Designing a two-helix binder for a phage head closure protein

The surface covered by the binder was a stretch of β-strands and neighbouring loops and helices on a phage head closure protein from Oscillospiraceae. It mixed hydrophobic side chains and accessible backbone with scattered charges. All structures and binding effects here were computed, not measured, and may be mistaken.

Target sequence: MCDFDTPVKLIAVTVTGRDDIGNPIRKETVTAVWAQLKSITRAEFQAAGAIGLKPSMLVVVPEADYNSETLVELDDVRYTVYRTFLAGENRELYVIGKGGEADVSKGG

Starting binder, 64 residues: QSVEELFERFVKRMIRITRRYERRALERAAREGLSPEEELMKARAKLDEIHAWAFERFLRAVNQ

Backbone model:
């Protein structure tokens, strides 16, 4: 049974140019979709932890609604995708809290 | 480049690679009359190896 009852925002980030000192100019494209939230399996939690990632949750969206976005926003909190998998007609998005990628550099 | 930018690049690359392996797995299943789910599970195992390698390269870039 598939219950897509949670509104989330999928956020794609693209570089549209560079400013006067060479920094990228970033544009966000935001798309609201219905998602199913699931807990991370024990196996995935252990696998991610072995490389220093601390997964927050699994966000499932219909594959047709997914356009390779790298950020997910839920209840005004941003998460970053660290991997995806196709499951039937759905895309599973494995996410960590935004900012968690910085923590792994200290762990190394 | 910031850690955020490097991580985003790593993720975008992994999304492309993941879809490529998944597409190949589904095409093989259709061509050879195999279970799509079993072929996707095999692709996932290979993608786990690739993901670990790509993440290590991300860490090296961050720590330079």
């Amino acid at each position: 049974m598939c219950d897509f009852d949670t509104p989330v925002k999928l956020i794609a980030v693209t570089v549209t140019g560079r400013d006067d000192i060479g920094n990228p100019i970033r544009k966000e494209t935001v798309t609201a979709v219905w998602a199913q939230l699931k807990s991370i399996t024990r196996a995935e939690f252990q696998a991610a932890g072995a490389i220093g990632l601390k997964p927050s949750m699994l966000v499932v969206v219909p594959e047709a609604d997914y356009n390779s976005e790298t950020l997910v926003e839920l209840d005004d909190v941003r998460y970053t995708v660290y991997r995806t998998f196709l499951a039937g007609e759905n895309r599973e998005l494995y996410v960590i809290g935004k900012g968690g990628e910085a923590d792994v550099s200290k762990g190394g | 480049q910031s850690v955020e930018e490097l991580f985003e690049r790593f993720v975008k690359r992994m999304i492309r690679i993941t879809r490529r392996y998944e597409r190949r797995a589904l095409e093989r299943a259709a061509r050879e009359g195999l279970s799509p789910e079993e072929e996707l599970m095999k692709a996932r195992a290979k993608l786990d190896e690739i993901h670990a390698w790509a993440f290590e390269r991300f860490l090296r870039a961050v720590n330079q």

At the start, the binder's first helix laid F7, V11 and I15 against a strip including target I96, T80, V81, T70 and S68, with E8, R19 and E22 forming salt bridges. Its second helix brought R44 and L47 to target F85, and F55 to target I51, L53 and V104. Replacements, always in the binder, were made on the best design so far, called the reference.

Step 1 was E8L, and predicted affinity stood below that of the reference. Binder E8 had rested against target V13 and formed a salt bridge with R26. Leucine could not pair with the arginine and only grazed target T70 and T80. The nearby bridge from binder E4 to target K98 also went, and new contacts with target T84 apparently did not compensate.

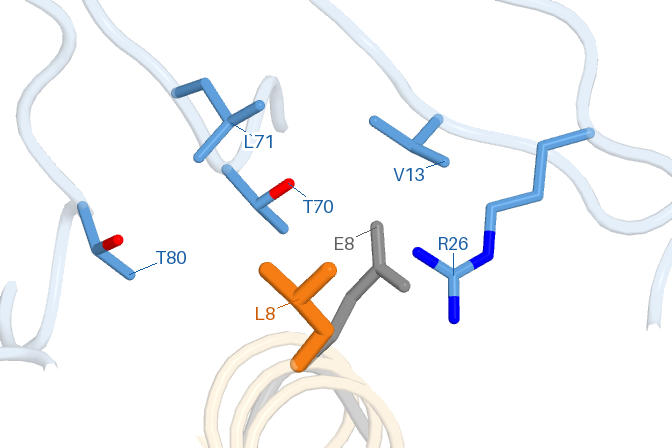
E8L is shown with target V13, R26, T70, L71 and T80, with the old side chain gray, the new one orange and target residues blue. The close-ups each come from a single predicted structure, whose polar contacts are dashed; the text follows the consensus of the predictions, so the two can differ.

Step 2, Q1M/A52I, was predicted to make the binder hold the target less well. Position 1 had no lasting contact either way. Isoleucine at 52, in the second helix, reached target I51, while binder F7 lost target Y82. The added bulk may have shifted the fit, but the two replacements were not separated.

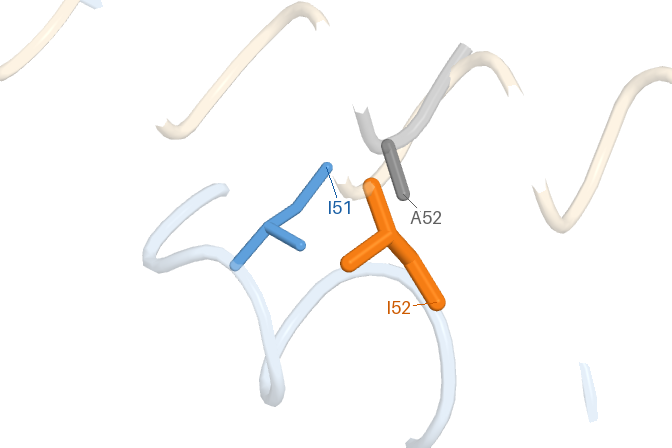
A52I is shown beside target I51.

Step 3, F7V/I15V/F58Y/V62L, severely compromised predicted affinity. No reliable bound arrangement emerged. Binder F7 had lain against target T80, Y82, I96 and E101, and I15 against S68, so valines plausibly left gaps along the first helix. Binder F58 and V62 had met target V104 and S105, and their replacements may also have contributed.

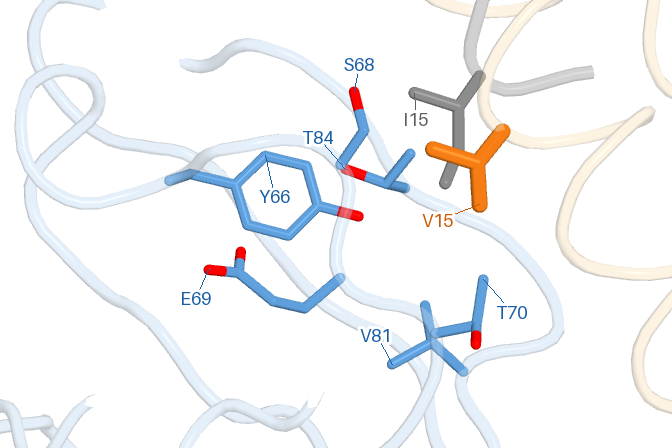
I15V is shown with target Y66, S68, E69, T70, V81 and T84.

Step 4 introduced V11T/T18R/R19M/D48Y, computed to be strongly destabilizing for binding. The model could not place this variant with confidence. Methionine could not reproduce binder R19's salt bridge to target E63 or its hydrogen bonds to S68 and the Y66 backbone, and tyrosine gave up binder D48's pairing with target R83. Position 11 also became more polar, and position 18 put a positive charge near target R91. Any of these could have mattered.

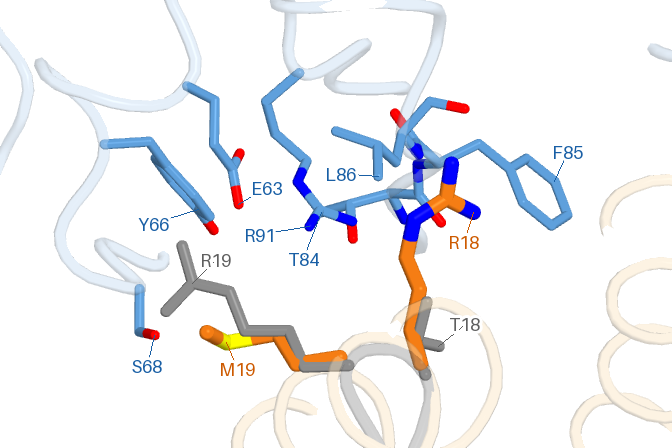
R19M and T18R are shown with target E63, Y66, S68, T84, F85, L86 and R91, with the variant laid onto the earlier design's pose.

In step 5, Q1M/F10Y/W53L/F55Y appeared to boost predicted binding, and the variant became the reference. Binder Y55 kept the phenylalanine's contacts, added target G52 and hydrogen-bonded to the backbone of target I51. Binder Y10 brushed target I51 and L53, while binder positions 1 and 53 made no steady contact. Binder V11 gained target T80 and Y82, and I15 gained T70, although V3, E4 and F7 lost contacts. No single replacement could be credited.

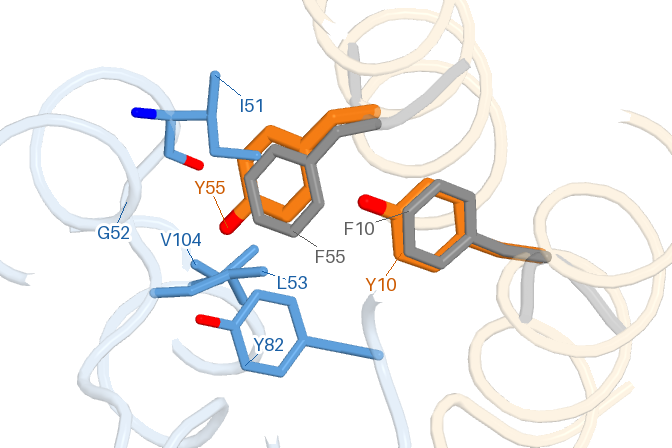
F55Y and F10Y are shown with target I51, G52, L53, Y82 and V104.

After F7W/I15N/R44G/Y55I in step 6, predicted affinity fell far below that of the reference. Binder W7 gained target Y82 but lost L53 and E101. Binder N15 traded broad packing for a hydrogen bond to target T84. Glycine at 44 surrendered the salt bridge to target E92, the hydrogen bond to Y94 and most contact with F85, and isoleucine at 55 retained only target I51 and L53. The interface thinned along both helices.

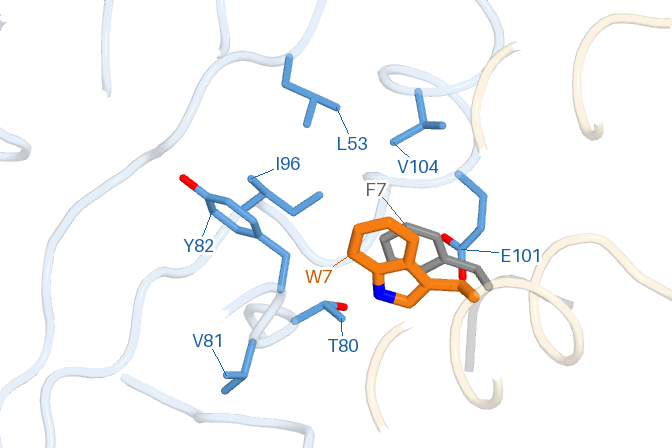
F7W is shown with target L53, T80, V81, Y82, I96, E101 and V104.

Step 7, R44L/Y55F, was expected to make binding much worse. No dependable model of the complex resulted. Arginine suited binder position 44 because its long chain could lie on target F85 while its charged tip reached E92, and leucine offered only the nonpolar part. Position 55 lost its hydroxyl, but phenylalanine had worked there in the starting design, making R44L the likelier cause.

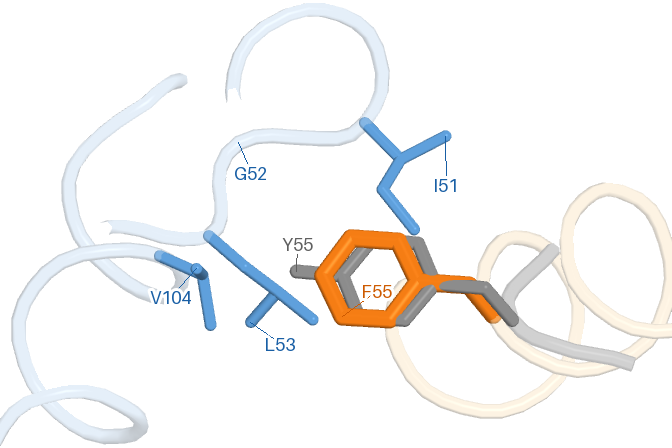
Y55F is shown with target I51, G52, L53 and V104.

Step 8 brought I15P/L40Y, which left predicted affinity badly compromised. The binder found no convincing placement. Binder I15 had nestled among target S68, T70, V81 and T84. Proline, lacking a backbone NH, probably disturbed the first helix as well as that packing. Binder L40 had only skimmed target L86, and the tyrosine's effect could not be separated out.

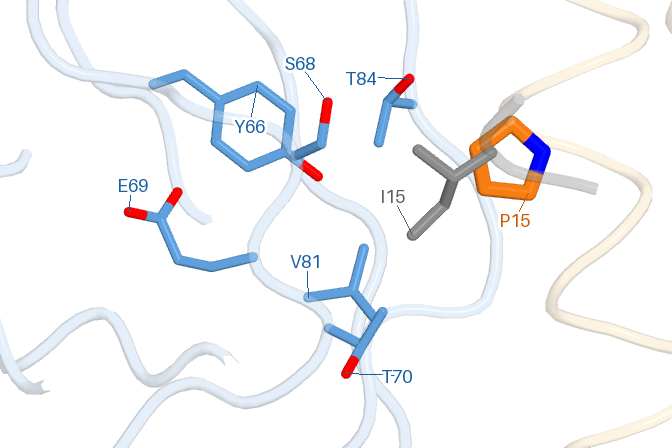
I15P is shown with target Y66, S68, E69, T70, V81 and T84.

Step 9, Y10F/I15V, came out as strongly destabilizing for modelled binding. Binder F10 lost the tyrosine's faint contact with target I51 and L53. Binder V15, one carbon smaller than isoleucine, kept target S68 but no longer reached T70, V81 or T84. That larger loss pointed to position 15, where even a conservative trim seemed costly.

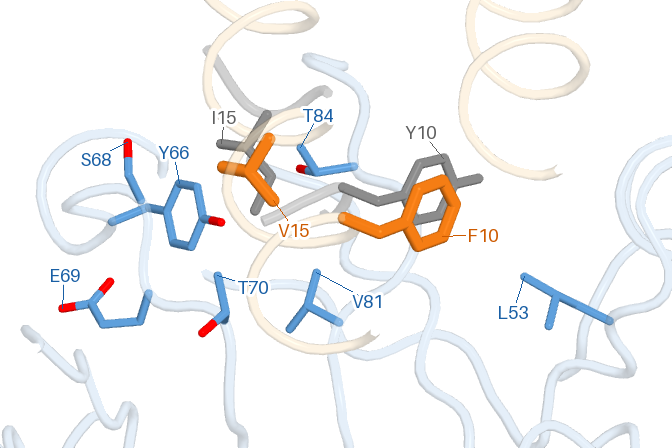
I15V and Y10F are shown with target L53, Y66, S68, E69, T70, V81 and T84.

In step 10, K12M/T18N appeared to weaken predicted binding greatly. Binder M12 still touched target T70 but lacked the amine with which lysine had hydrogen-bonded to the V13 backbone. Binder N18 exchanged packing on target T84 for a hydrogen bond to its backbone. Binder V11 and I15 also lost contacts, suggesting a less snug first helix, which a new contact between binder L59 and target G107 did not offset.

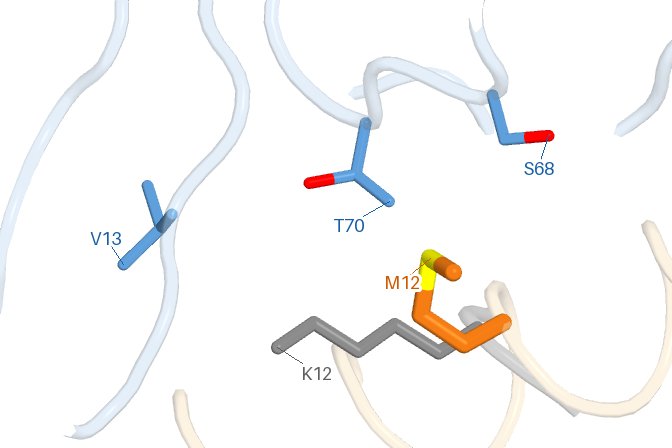
K12M is shown with target V13, S68 and T70.

Step 11 was Y10A, and predicted affinity stood about level with that of the reference, which kept its tyrosine. The ring's slight contact with target I51 and L53 disappeared, binder V11 lost target Y82, and binder E4 regained its bridge to target K98. Position 10 evidently contributed little in this design, which strengthened the case against I15V in step 9.

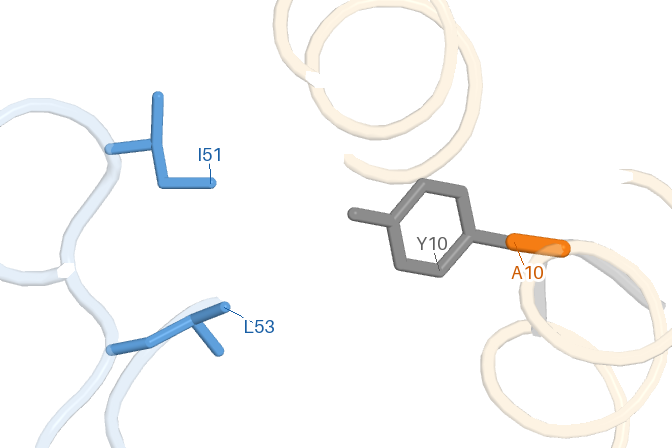
Y10A is shown with target I51 and L53.

Step 12, V11P/V62S, was predicted to make the binder much poorer at holding the target. Its position on the target became uncertain. Binder V11 had sat against target T70, T80 and Y82, and proline there probably distorted the helix in the middle of its binding face. Binder V62 had no steady contact in the reference, so the serine was the weaker suspect.

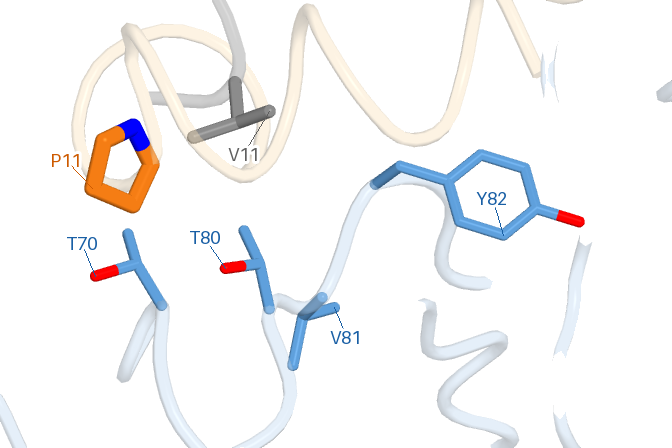
V11P is shown with target T70, T80, V81 and Y82, with the variant laid onto the earlier design's pose.

With I15L/A52P in step 13, computed affinity was heavily compromised. No trustworthy complex was obtained. Leucine has isoleucine's size but branches differently, and may have fitted poorly between target S68, T70, V81 and T84. However, proline at binder position 52, at the edge of target I51, could have bent the second helix and caused the loss by itself.

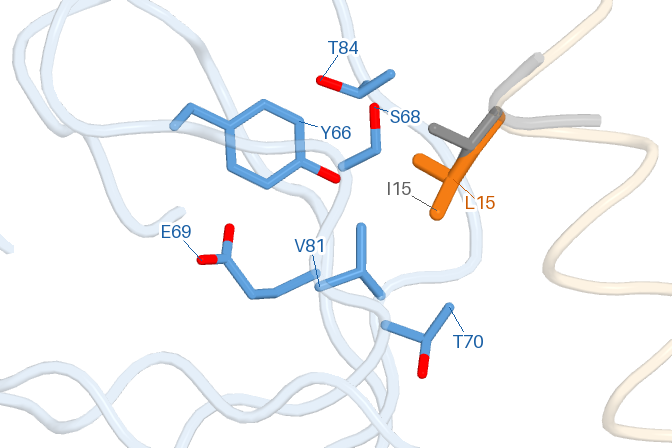
I15L is shown with target Y66, S68, E69, T70, V81 and T84, with the variant laid onto the earlier design's pose.

Step 14, E32L/Y55F, was computed to stabilize binding and became the new reference. Binder position 32, in the first helix, had no steady target contact before or after. Binder F55 stayed on target I51 and L53 but gave up G52, V104 and the backbone hydrogen bond. These contacts did not explain the gain. They did show that the hydroxyl was dispensable here, supporting R44L as the problem in step 7.

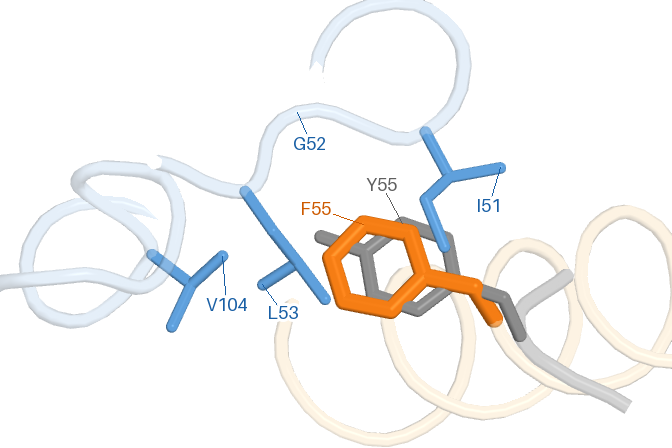
Y55F is shown with target I51, G52, L53 and V104.

In step 15, E8G/T18L/R44N/V62P appeared to undermine predicted binding severely. The model settled on no credible arrangement. Binder positions 8 and 44 lost the charges that had paired with target R26 and E92, and leucine replaced the small threonine lying against target T84. Glycine and proline also favor helices poorly, so several causes were possible.

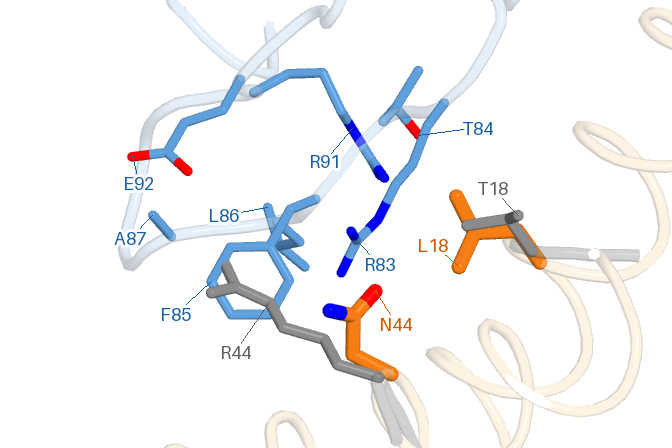
R44N and T18L are shown with target R83, T84, F85, L86, A87, R91 and E92.

Step 16 was A54L, which raised predicted affinity above that of the reference and was kept. Neither side chain at this second-helix position steadily touched the target. Elsewhere, binder Y10 gained a hydrogen bond to the backbone of target Y82, and M14 settled against Y82 and R83, while E5, V11 and K12 lost some packing. The leucine probably acted indirectly, perhaps by adjusting how the two helices fitted together.

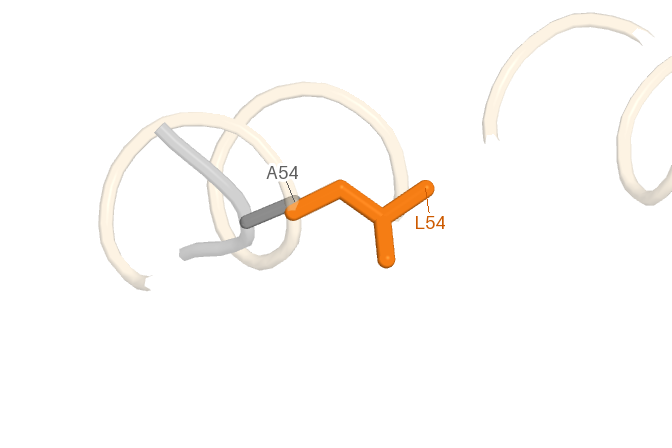
A54L is shown with no target residue close enough to be drawn.

The best design overall came from step 16. It carried Q1M/F10Y/E32L/W53L/A54L, with position 55 back at phenylalanine. Its modelled interface was confident, and its predicted binding was far better than at the start.

Final binder: MSVEELFERYVKRMIRITRRYERRALERAARLGLSPEEELMKARAKLDEIHALLFERFLRAVNQ

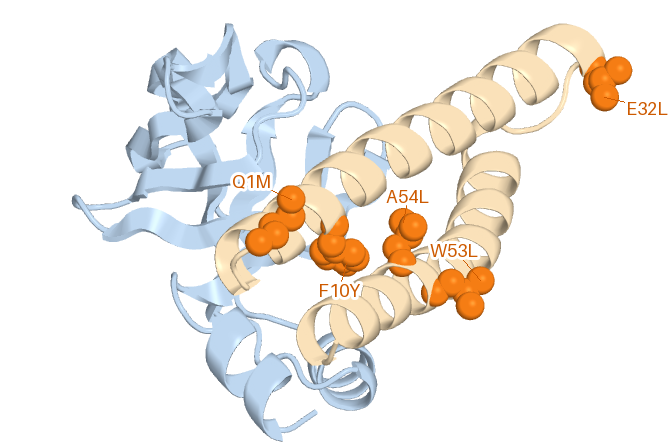
The whole final complex is shown with the target pale blue, the binder pale orange and side chains that differ from the start as orange spheres.

For this target, the predictions favored an unbroken hydrophobic stripe on the binder's first helix: F7 against target T80 and I96, V11 against T70 and V81, and isoleucine at 15 against S68 and T70. Around it they favored charged binder residues, with E8 paired to target R26, K12 bonded to the V13 backbone, R19 paired to E63 and E22 to R91, along with a small T18 against target T84. On the second helix, they favored R44 spanning target F85 and E92, D48 opposite R83, and an aromatic ring at 55 over target I51 and L53. Most of these preferences were inferred from combined replacements or modelled contacts, and only E8 was tested alone.

The predictions argued against shrinking the stripe, removing charges that had partners, and putting proline in either helix. They left room for change away from the contact face, as at binder position 54, where a larger hydrophobic side chain improved predicted binding without steadily touching the target.